The starting design was an antibody Fv set against a bacterial RidA family protein.

Target: MKRQSVYTGKPVEKKYQYAPGVVARKAGLLFVAGQAGWDENGDIVGVGDPTAQARQAFENLKAVLERAGASLADVVKETEYVTDLALYRDIARVRKDYFPDNFPAATLVEVKGLFKKGQVFEIEAIAVVE

Starting Fv: VH: EVQLVESGGGVVQPGRSLRLSCAASGFTFSSHHMHWVRQAPGKGPEWVAVIIAKTGRTHSADSVKGRFTISRDNSFNTLYLQMNSLGPEDTAVYYCARETNISSGDNIIAVIDFWGQGTLVTVSS VL: QSVLTQPPSVSGAPGQRVTISCTGSSSNNGIIYFVHWYQQLPGRAPKLLIFDNNKRPSGVPDRFSGSKSGTSASLAITGLQTEDEAYYYCQSVGSKDFEKVFGGGTKVTVL

Structure prediction before any mutation:
Amino acid sequence: MKRQSVYTGKPVEKKYQYAPGVVARKAGLLFVAGQAGWDENGDIVGVGDPTAQARQAFENLKAVLERAGASLADVVKETEYVTDLALYRDIARVRKDYFPDNFPAATLVEVKGLFKKGQVFEIEAIAVVE
Amino acid sequence: EVQLVESGGGVVQPGRSLRLSCAASGFTFSSHHMHWVRQAPGKGPEWVAVIIAKTGRTHSADSVKGRFTISRDNSFNTLYLQMNSLGPEDTAVYYCARETNISSGDNIIAVIDFWGQGTLVTVSS
Amino acid sequence: QSVLTQPPSVSGAPGQRVTISCTGSSSNNGIIYFVHWYQQLPGRAPKLLIFDNNKRPSGVPDRFSGSKSGTSASLAITGLQTEDEAYYYCQSVGSKDFEKVFGGGTKVTVL
Repeated sequence: MKRQSVYTGKPVEKKYQYAPGVVARKAGLLFVAGQAGWDENGDIVGVGDPTAQARQAFENLKAVLERAGASLADVVKETEYVTDLALYRDIARVRKDYFPDNFPAATLVEVKGLFKKGQVFEIEAIAVVE
Repeated sequence: EVQLVESGGGVVQPGRSLRLSCAASGFTFSSHHMHWVRQAPGKGPEWVAVIIAKTGRTHSADSVKGRFTISRDNSFNTLYLQMNSLGPEDTAVYYCARETNISSGDNIIAVIDFWGQGTLVTVSS
Repeated sequence: QSVLTQPPSVSGAPGQRVTISCTGSSSNNGIIYFVHWYQQLPGRAPKLLIFDNNKRPSGVPDRFSGSKSGTSASLAITGLQTEDEAYYYCQSVGSKDFEKVFGGGTKVTVL
């Protein structure tokens, strides 16, 4: 089965041992690695501002999808990780801006912590691709 | 054969507007992210804006944000740049550029692989 | 201004080797990891010469080669020919999604 890695070219994508996206060509699926609300160097945007972090994470997700020729409309599954369920309403408002209809299968889960200091949100996704 | 032909450049006074066009042929225009890149006299190229193939989303350089708008018409294979509130710093040759996904080993990378000949915009009083 | 620095000019006699450097500012923006090179002949459009640091598109002679080390990239032209007289630009990614960042360009003069 043929697979291809997808990079947007930001330095953070080479800083750690992962690919931002991987296409399983025969299956027609794109797996997007967890996207934090970080900038091109891996620094969290909007520490203390969960809405800003979530927006940046969704923008990072869009960039990987678009590099692969896909869009948010092609996402069939997404999983959201938060450090505090009290953030749910803020996250849901952000999610509505990015998934306004044709909703993907979704999971939201509270976790003990995320990779970067000050990080409160992360999203991963599976999309269909040609 | 891939072609990108820019038009609409000229001499304009500061504060005025211009609309650039880029006629594309020889490839499936609607499948490619398209860019405008400008080159001021004696300087290297400066990225201006991109429009995303599938979604029509746009991104632009801070230096032109709010003044310039990139758009496309897939029915006519044409890319546009609406330039408002022009100033002397906008004087440049404006290139239409195609972005293409290229295989590099097991990776897909994107690169600008074709440029038009450019159209000159001169902003002077 | 460009965040990628190139020498303004280099020169060589036919048959010689010339190199063009492309240096990022500090190493923190990723600019140096995916470097592409463009050739712009006088009065012509830029043309892709090298992509992904060291790869040649079909039709580009093997006397053109690219390399990258740390915060610096280099384009080498061996067996310099008169038709190589042109401007050469390096290009990498910027901080915004889909943003491209270019060097200021290097004029290669064939003596």

Computation supplied every structure and binding verdict here; nothing was measured. H: and L: mark the antibody's heavy and light chains, each numbered sequentially, and unprefixed residues belong to the target.

CDR-H2 and CDR-L3 lay against the target helix bearing Glu59, Glu66 and Arg67. H:Arg57 formed salt bridges with the glutamates, and H:Glu99 with Arg67. CDR-H3 paired its backbone with the strand at Ser5, while CDR-L1 covered the stretch from Tyr7 to Lys14.

Step 1, H:Ile52Arg, made the modelled interaction much weaker. The isoleucine had rested against Glu66, and the variant could not be placed reliably. Arginine might seem to suit a glutamate, but H:Arg57 already served that charge, and the site probably prefers a compact nonpolar group.

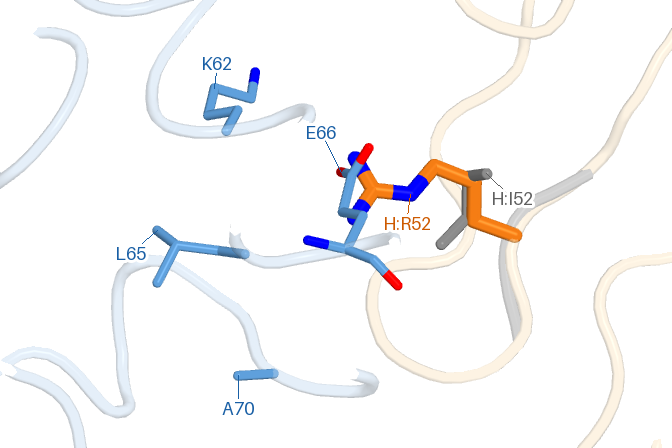
H:Ile52Arg overlaid on the parent's pose near target Lys62, Glu66 and Ala70, with the old side chain gray, the new one orange and target residues blue. These views use one predicted model apiece and draw its polar contacts as dashes; the discussion ignores those that don't recur across predictions.

In step 2, H:Glu99Tyr + H:Asn107His + L:Phe34Asp was computed to be strongly unfavorable. It removed the carboxylate paired with Arg67, altered a neighbor of Tyr7, and put a charge where a ring had covered Tyr7, Gly9 and Lys14. No dependable pose emerged, and the changes could not be judged separately.

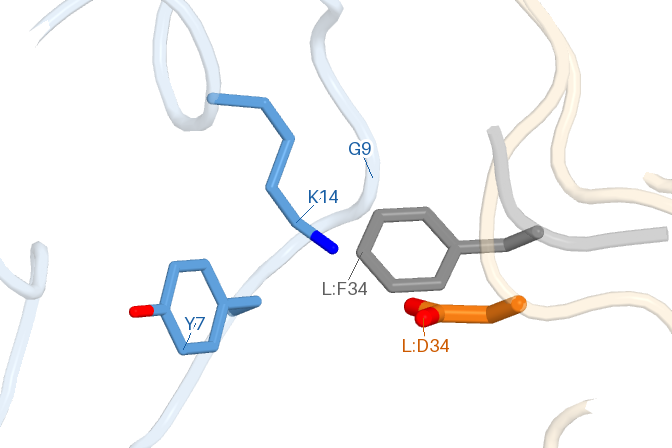
L:Phe34Asp with target Tyr7, Gly9 and Lys14.

Step 3 brought L:Gly30Ala + L:Phe34Leu + L:Asp97Gly, and the modelled interaction weakened sharply. L:Gly30 had no consistent contact, but L:Asp97 had paired with Lys10 and leaned on Ala63. Losing that charge or the L:Phe34 ring may have mattered, though the variant's placement was uncertain.

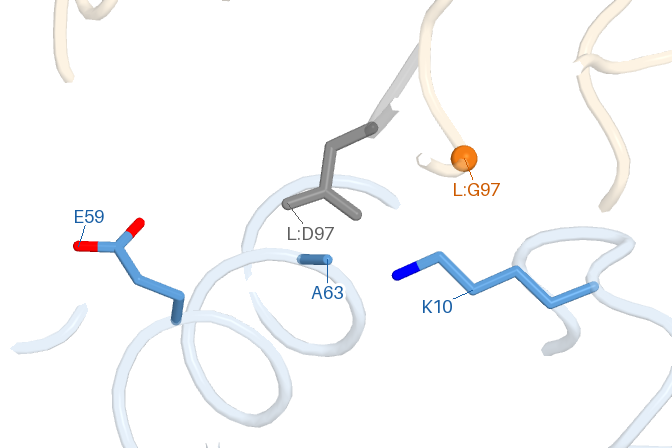
L:Asp97Gly overlaid on the parent's pose by target Lys10, Glu59 and Ala63.

H:Ile52His + H:Thr55Tyr + H:His59Thr, step 4, was computed to be highly unfavorable. All these CDR-H2 positions had bordered Glu66, with only the isoleucine in firm contact. Added rings may have crowded the site, but there was no trustworthy pose to confirm it.

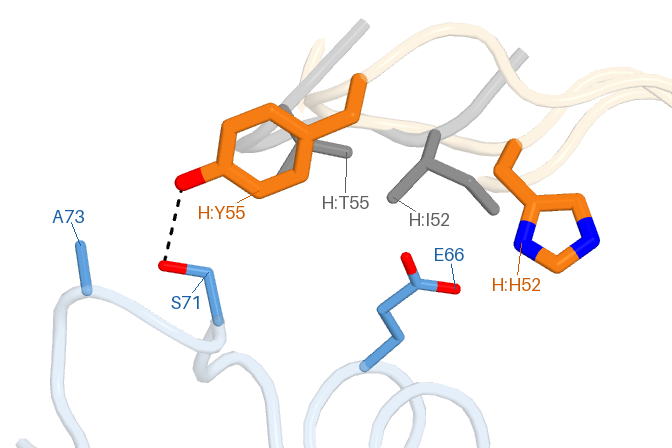
H:Thr55Tyr and H:Ile52His near target Glu66, Ser71 and Ala73.

With H:Asn101Gln + L:Gly30Leu + L:Phe98Gly in step 5, the modelled interaction got weaker. H:Asn101 had only grazed Arg67, whereas L:Phe98 had lain across Glu66 and Arg67. The missing ring was a plausible cause, although the changes came together and the binding geometry was unresolved.

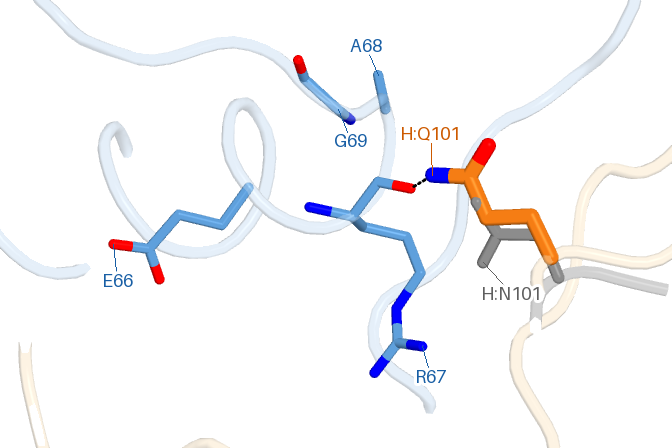
H:Asn101Gln beside target Glu66, Arg67, Ala68 and Gly69.

Step 6, H:Ser103Tyr, was computed to be favorable and became the parent. The serine in CDR-H3 had scarcely reached Gln4. The tyrosine lay against Arg25 and hydrogen-bonded to Gln4 through its backbone, as H:Gly105 now did too. H:Ile108 met Ala68 and L:Ile32 met Lys14. Better seating of CDR-H3 apparently outweighed light-chain contacts lost at Gly9 and Pro11.

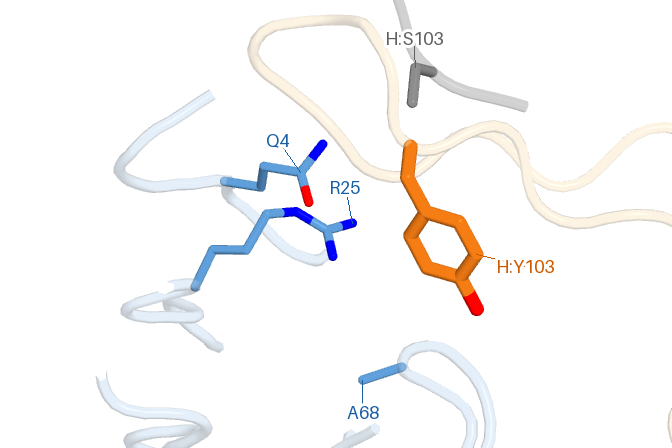
H:Ser103Tyr with target Gln4, Arg25 and Ala68, the old binder overlaid on the new pose.

The modelled interaction became far weaker with H:His59Lys in step 7. The histidine had only brushed Glu66, and the lysine found no lasting partner despite the nearby acids. CDR-H3 lost its new hydrogen bonds to Gln4, but the local contacts did not explain so large an effect.

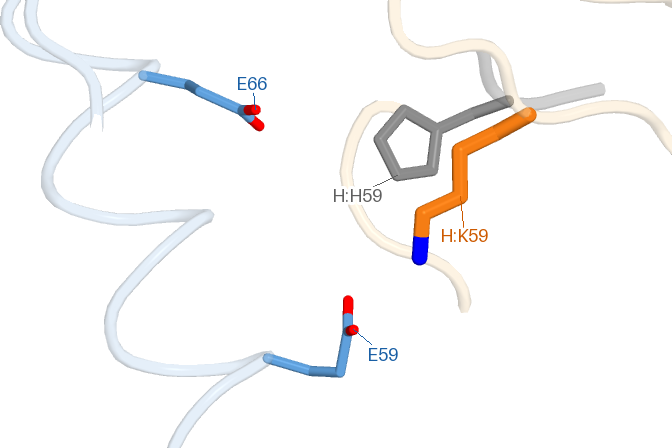
H:His59Lys near target Glu59 and Glu66.

L:Tyr33Thr, in step 8, was computed to be very unfavorable. The tyrosine had spread over Tyr7, Gly9, Lys10 and Lys14 and hydrogen-bonded to the Lys10 backbone. Threonine managed only a hydrogen bond to the Gly9 backbone, and the CDR-H3 bonds to Gln4 again disappeared. A small side chain probably could not cover this surface.

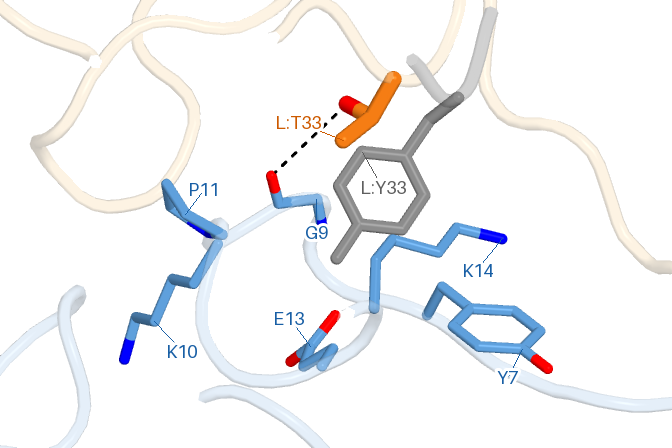
L:Tyr33Thr against target Tyr7, Gly9, Lys10, Pro11 and Lys14.

In step 9, L:Phe98Arg left the modelled interaction much weaker. No credible pose replaced the ring's contact with Glu66 and Arg67. Together with step 5, this suggested a need for a broad nonpolar face over those side chains. Arginine could also have been repelled by Arg67.

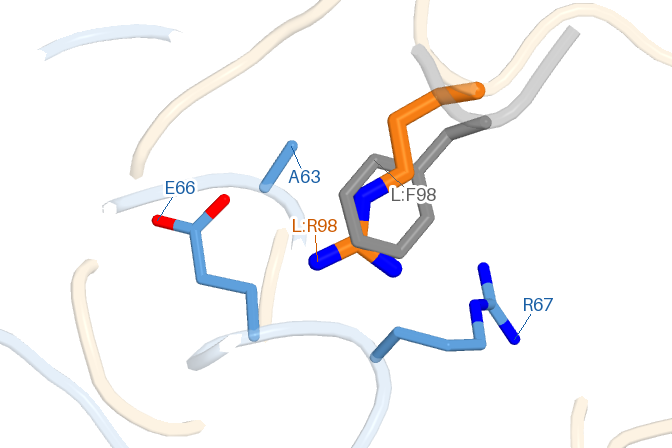
L:Phe98Arg overlaid on the parent's pose at target Ala63, Glu66 and Arg67.

Step 10, H:Ser104Arg, left the modelled interaction essentially unchanged. Serine had skimmed Met1 and Gln4, and arginine merely skimmed Gln4, suggesting an exposed position with room to spare. The parent was kept.

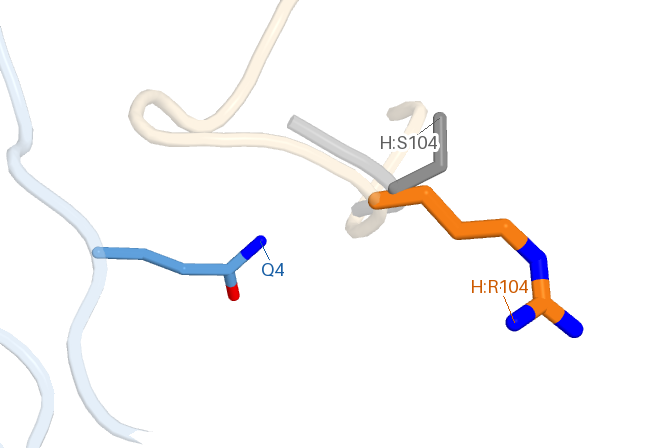
H:Ser104Arg near target Gln4.

The modelled interaction got stronger in step 11 with H:Asn101Leu, which was carried forward. Asparagine had hovered by Arg67 and Gly69, while leucine settled on Ala68, whose methyl group likely suits a nonpolar partner. H:Ile108 shifted from Ala68 and Gln4 to Val23, and H:Tyr103 traded its hydrogen bond to Gln4 for packing.

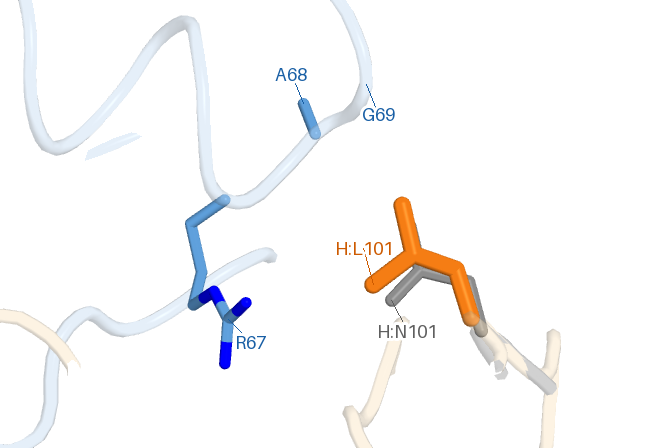
H:Asn101Leu with target Arg67, Ala68 and Gly69.

Step 12 combined H:Tyr103Ser + L:Ile32Tyr + L:Val93Leu and was computed to be favorable, giving a new parent. The restored serine gave up Arg25 but hydrogen-bonded to Gln4, as did the H:Asn107 backbone. L:Tyr32 kept the contact with Lys14, and L:Leu93 reached Tyr7 and Gly9, where valine had hardly met Gly9. L:Tyr33 loosened its hold on Gly9, Lys10 and Lys14. No single change could be credited, but H:Tyr103 was dispensable in this setting.

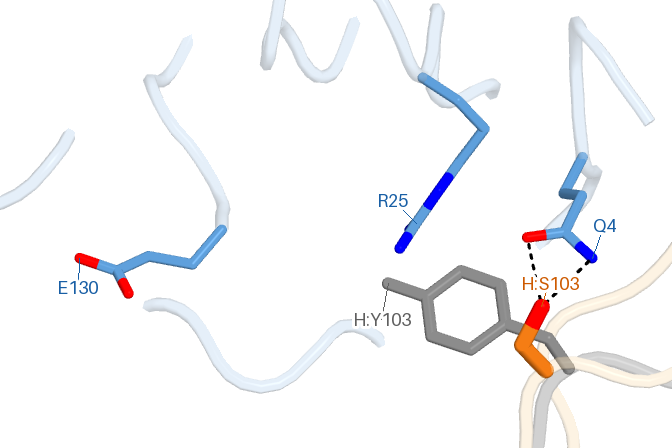
H:Tyr103Ser with target Gln4, Arg25 and Glu130.

L:Tyr32Phe, step 13, was computed to be about neutral and was not adopted. Without the hydroxyl, the ring no longer held steadily against Lys14, so that contact seemed to contribute little.

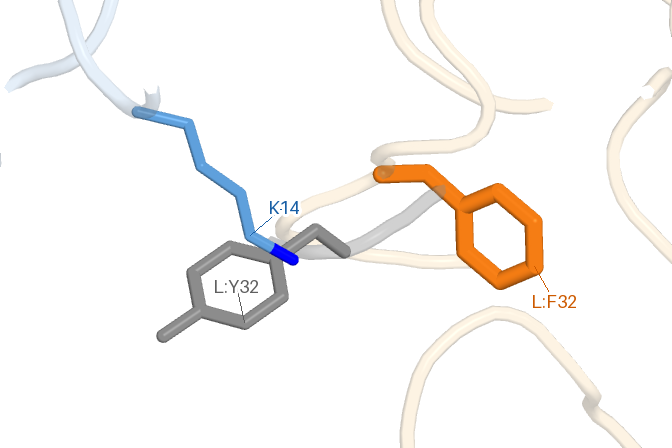
L:Tyr32Phe beside target Lys14.

In step 14, H:Gly105Asp made no appreciable difference to the modelled interaction, and the parent stayed. Both residues hydrogen-bonded to Gln4 through the backbone, which probably explained the tolerance.

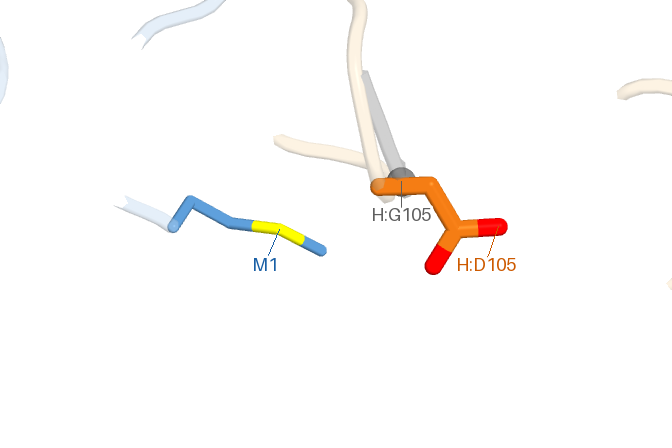
H:Gly105Asp near target Met1.

The best design was the parent from step 12, differing from the start by H:Asn101Leu + L:Ile32Tyr + L:Val93Leu. Its predicted interaction was far stronger than the starting design's, and its interface was modelled with confidence.

Final Fv: VH: EVQLVESGGGVVQPGRSLRLSCAASGFTFSSHHMHWVRQAPGKGPEWVAVIIAKTGRTHSADSVKGRFTISRDNSFNTLYLQMNSLGPEDTAVYYCARETLISSGDNIIAVIDFWGQGTLVTVSS VL: QSVLTQPPSVSGAPGQRVTISCTGSSSNNGIYYFVHWYQQLPGRAPKLLIFDNNKRPSGVPDRFSGSKSGTSASLAITGLQTEDEAYYYCQSLGSKDFEKVFGGGTKVTVL

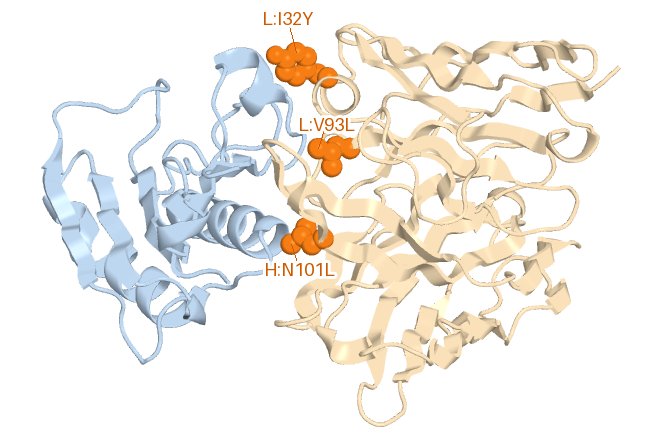
The final complex, with the target pale blue, the binder pale orange and side chains differing from the start as orange spheres.

For this target, the predictions favored nonpolar cover on the helix: compact H:Ile52 on Glu66, aromatic L:Phe98 over Glu66 and Arg67, and H:Leu101 on Ala68. Complementary charges surrounded that cover, with H:Arg57 facing Glu59 and Glu66, H:Glu99 facing Arg67, H:Lys54 facing Asp74, L:Asp97 facing Lys10 and L:Lys96 facing Glu40, though none was tested alone.

Along the strand, the favored designs offered CDR-H3 backbone hydrogen bonds to Gln4 and Ser5, with hydrophobic H:Ile108 against Val6 and Val23. Around Tyr7, they favored a large aromatic at L:33, with L:Leu93 alongside in the best design. H:104, H:105 and L:32 tolerated the replacements tried. The predictions argued against shrinking L:Tyr33, removing the L:Phe98 ring, or placing long positive side chains at H:52, H:59 or L:98, however inviting nearby Glu66 looked.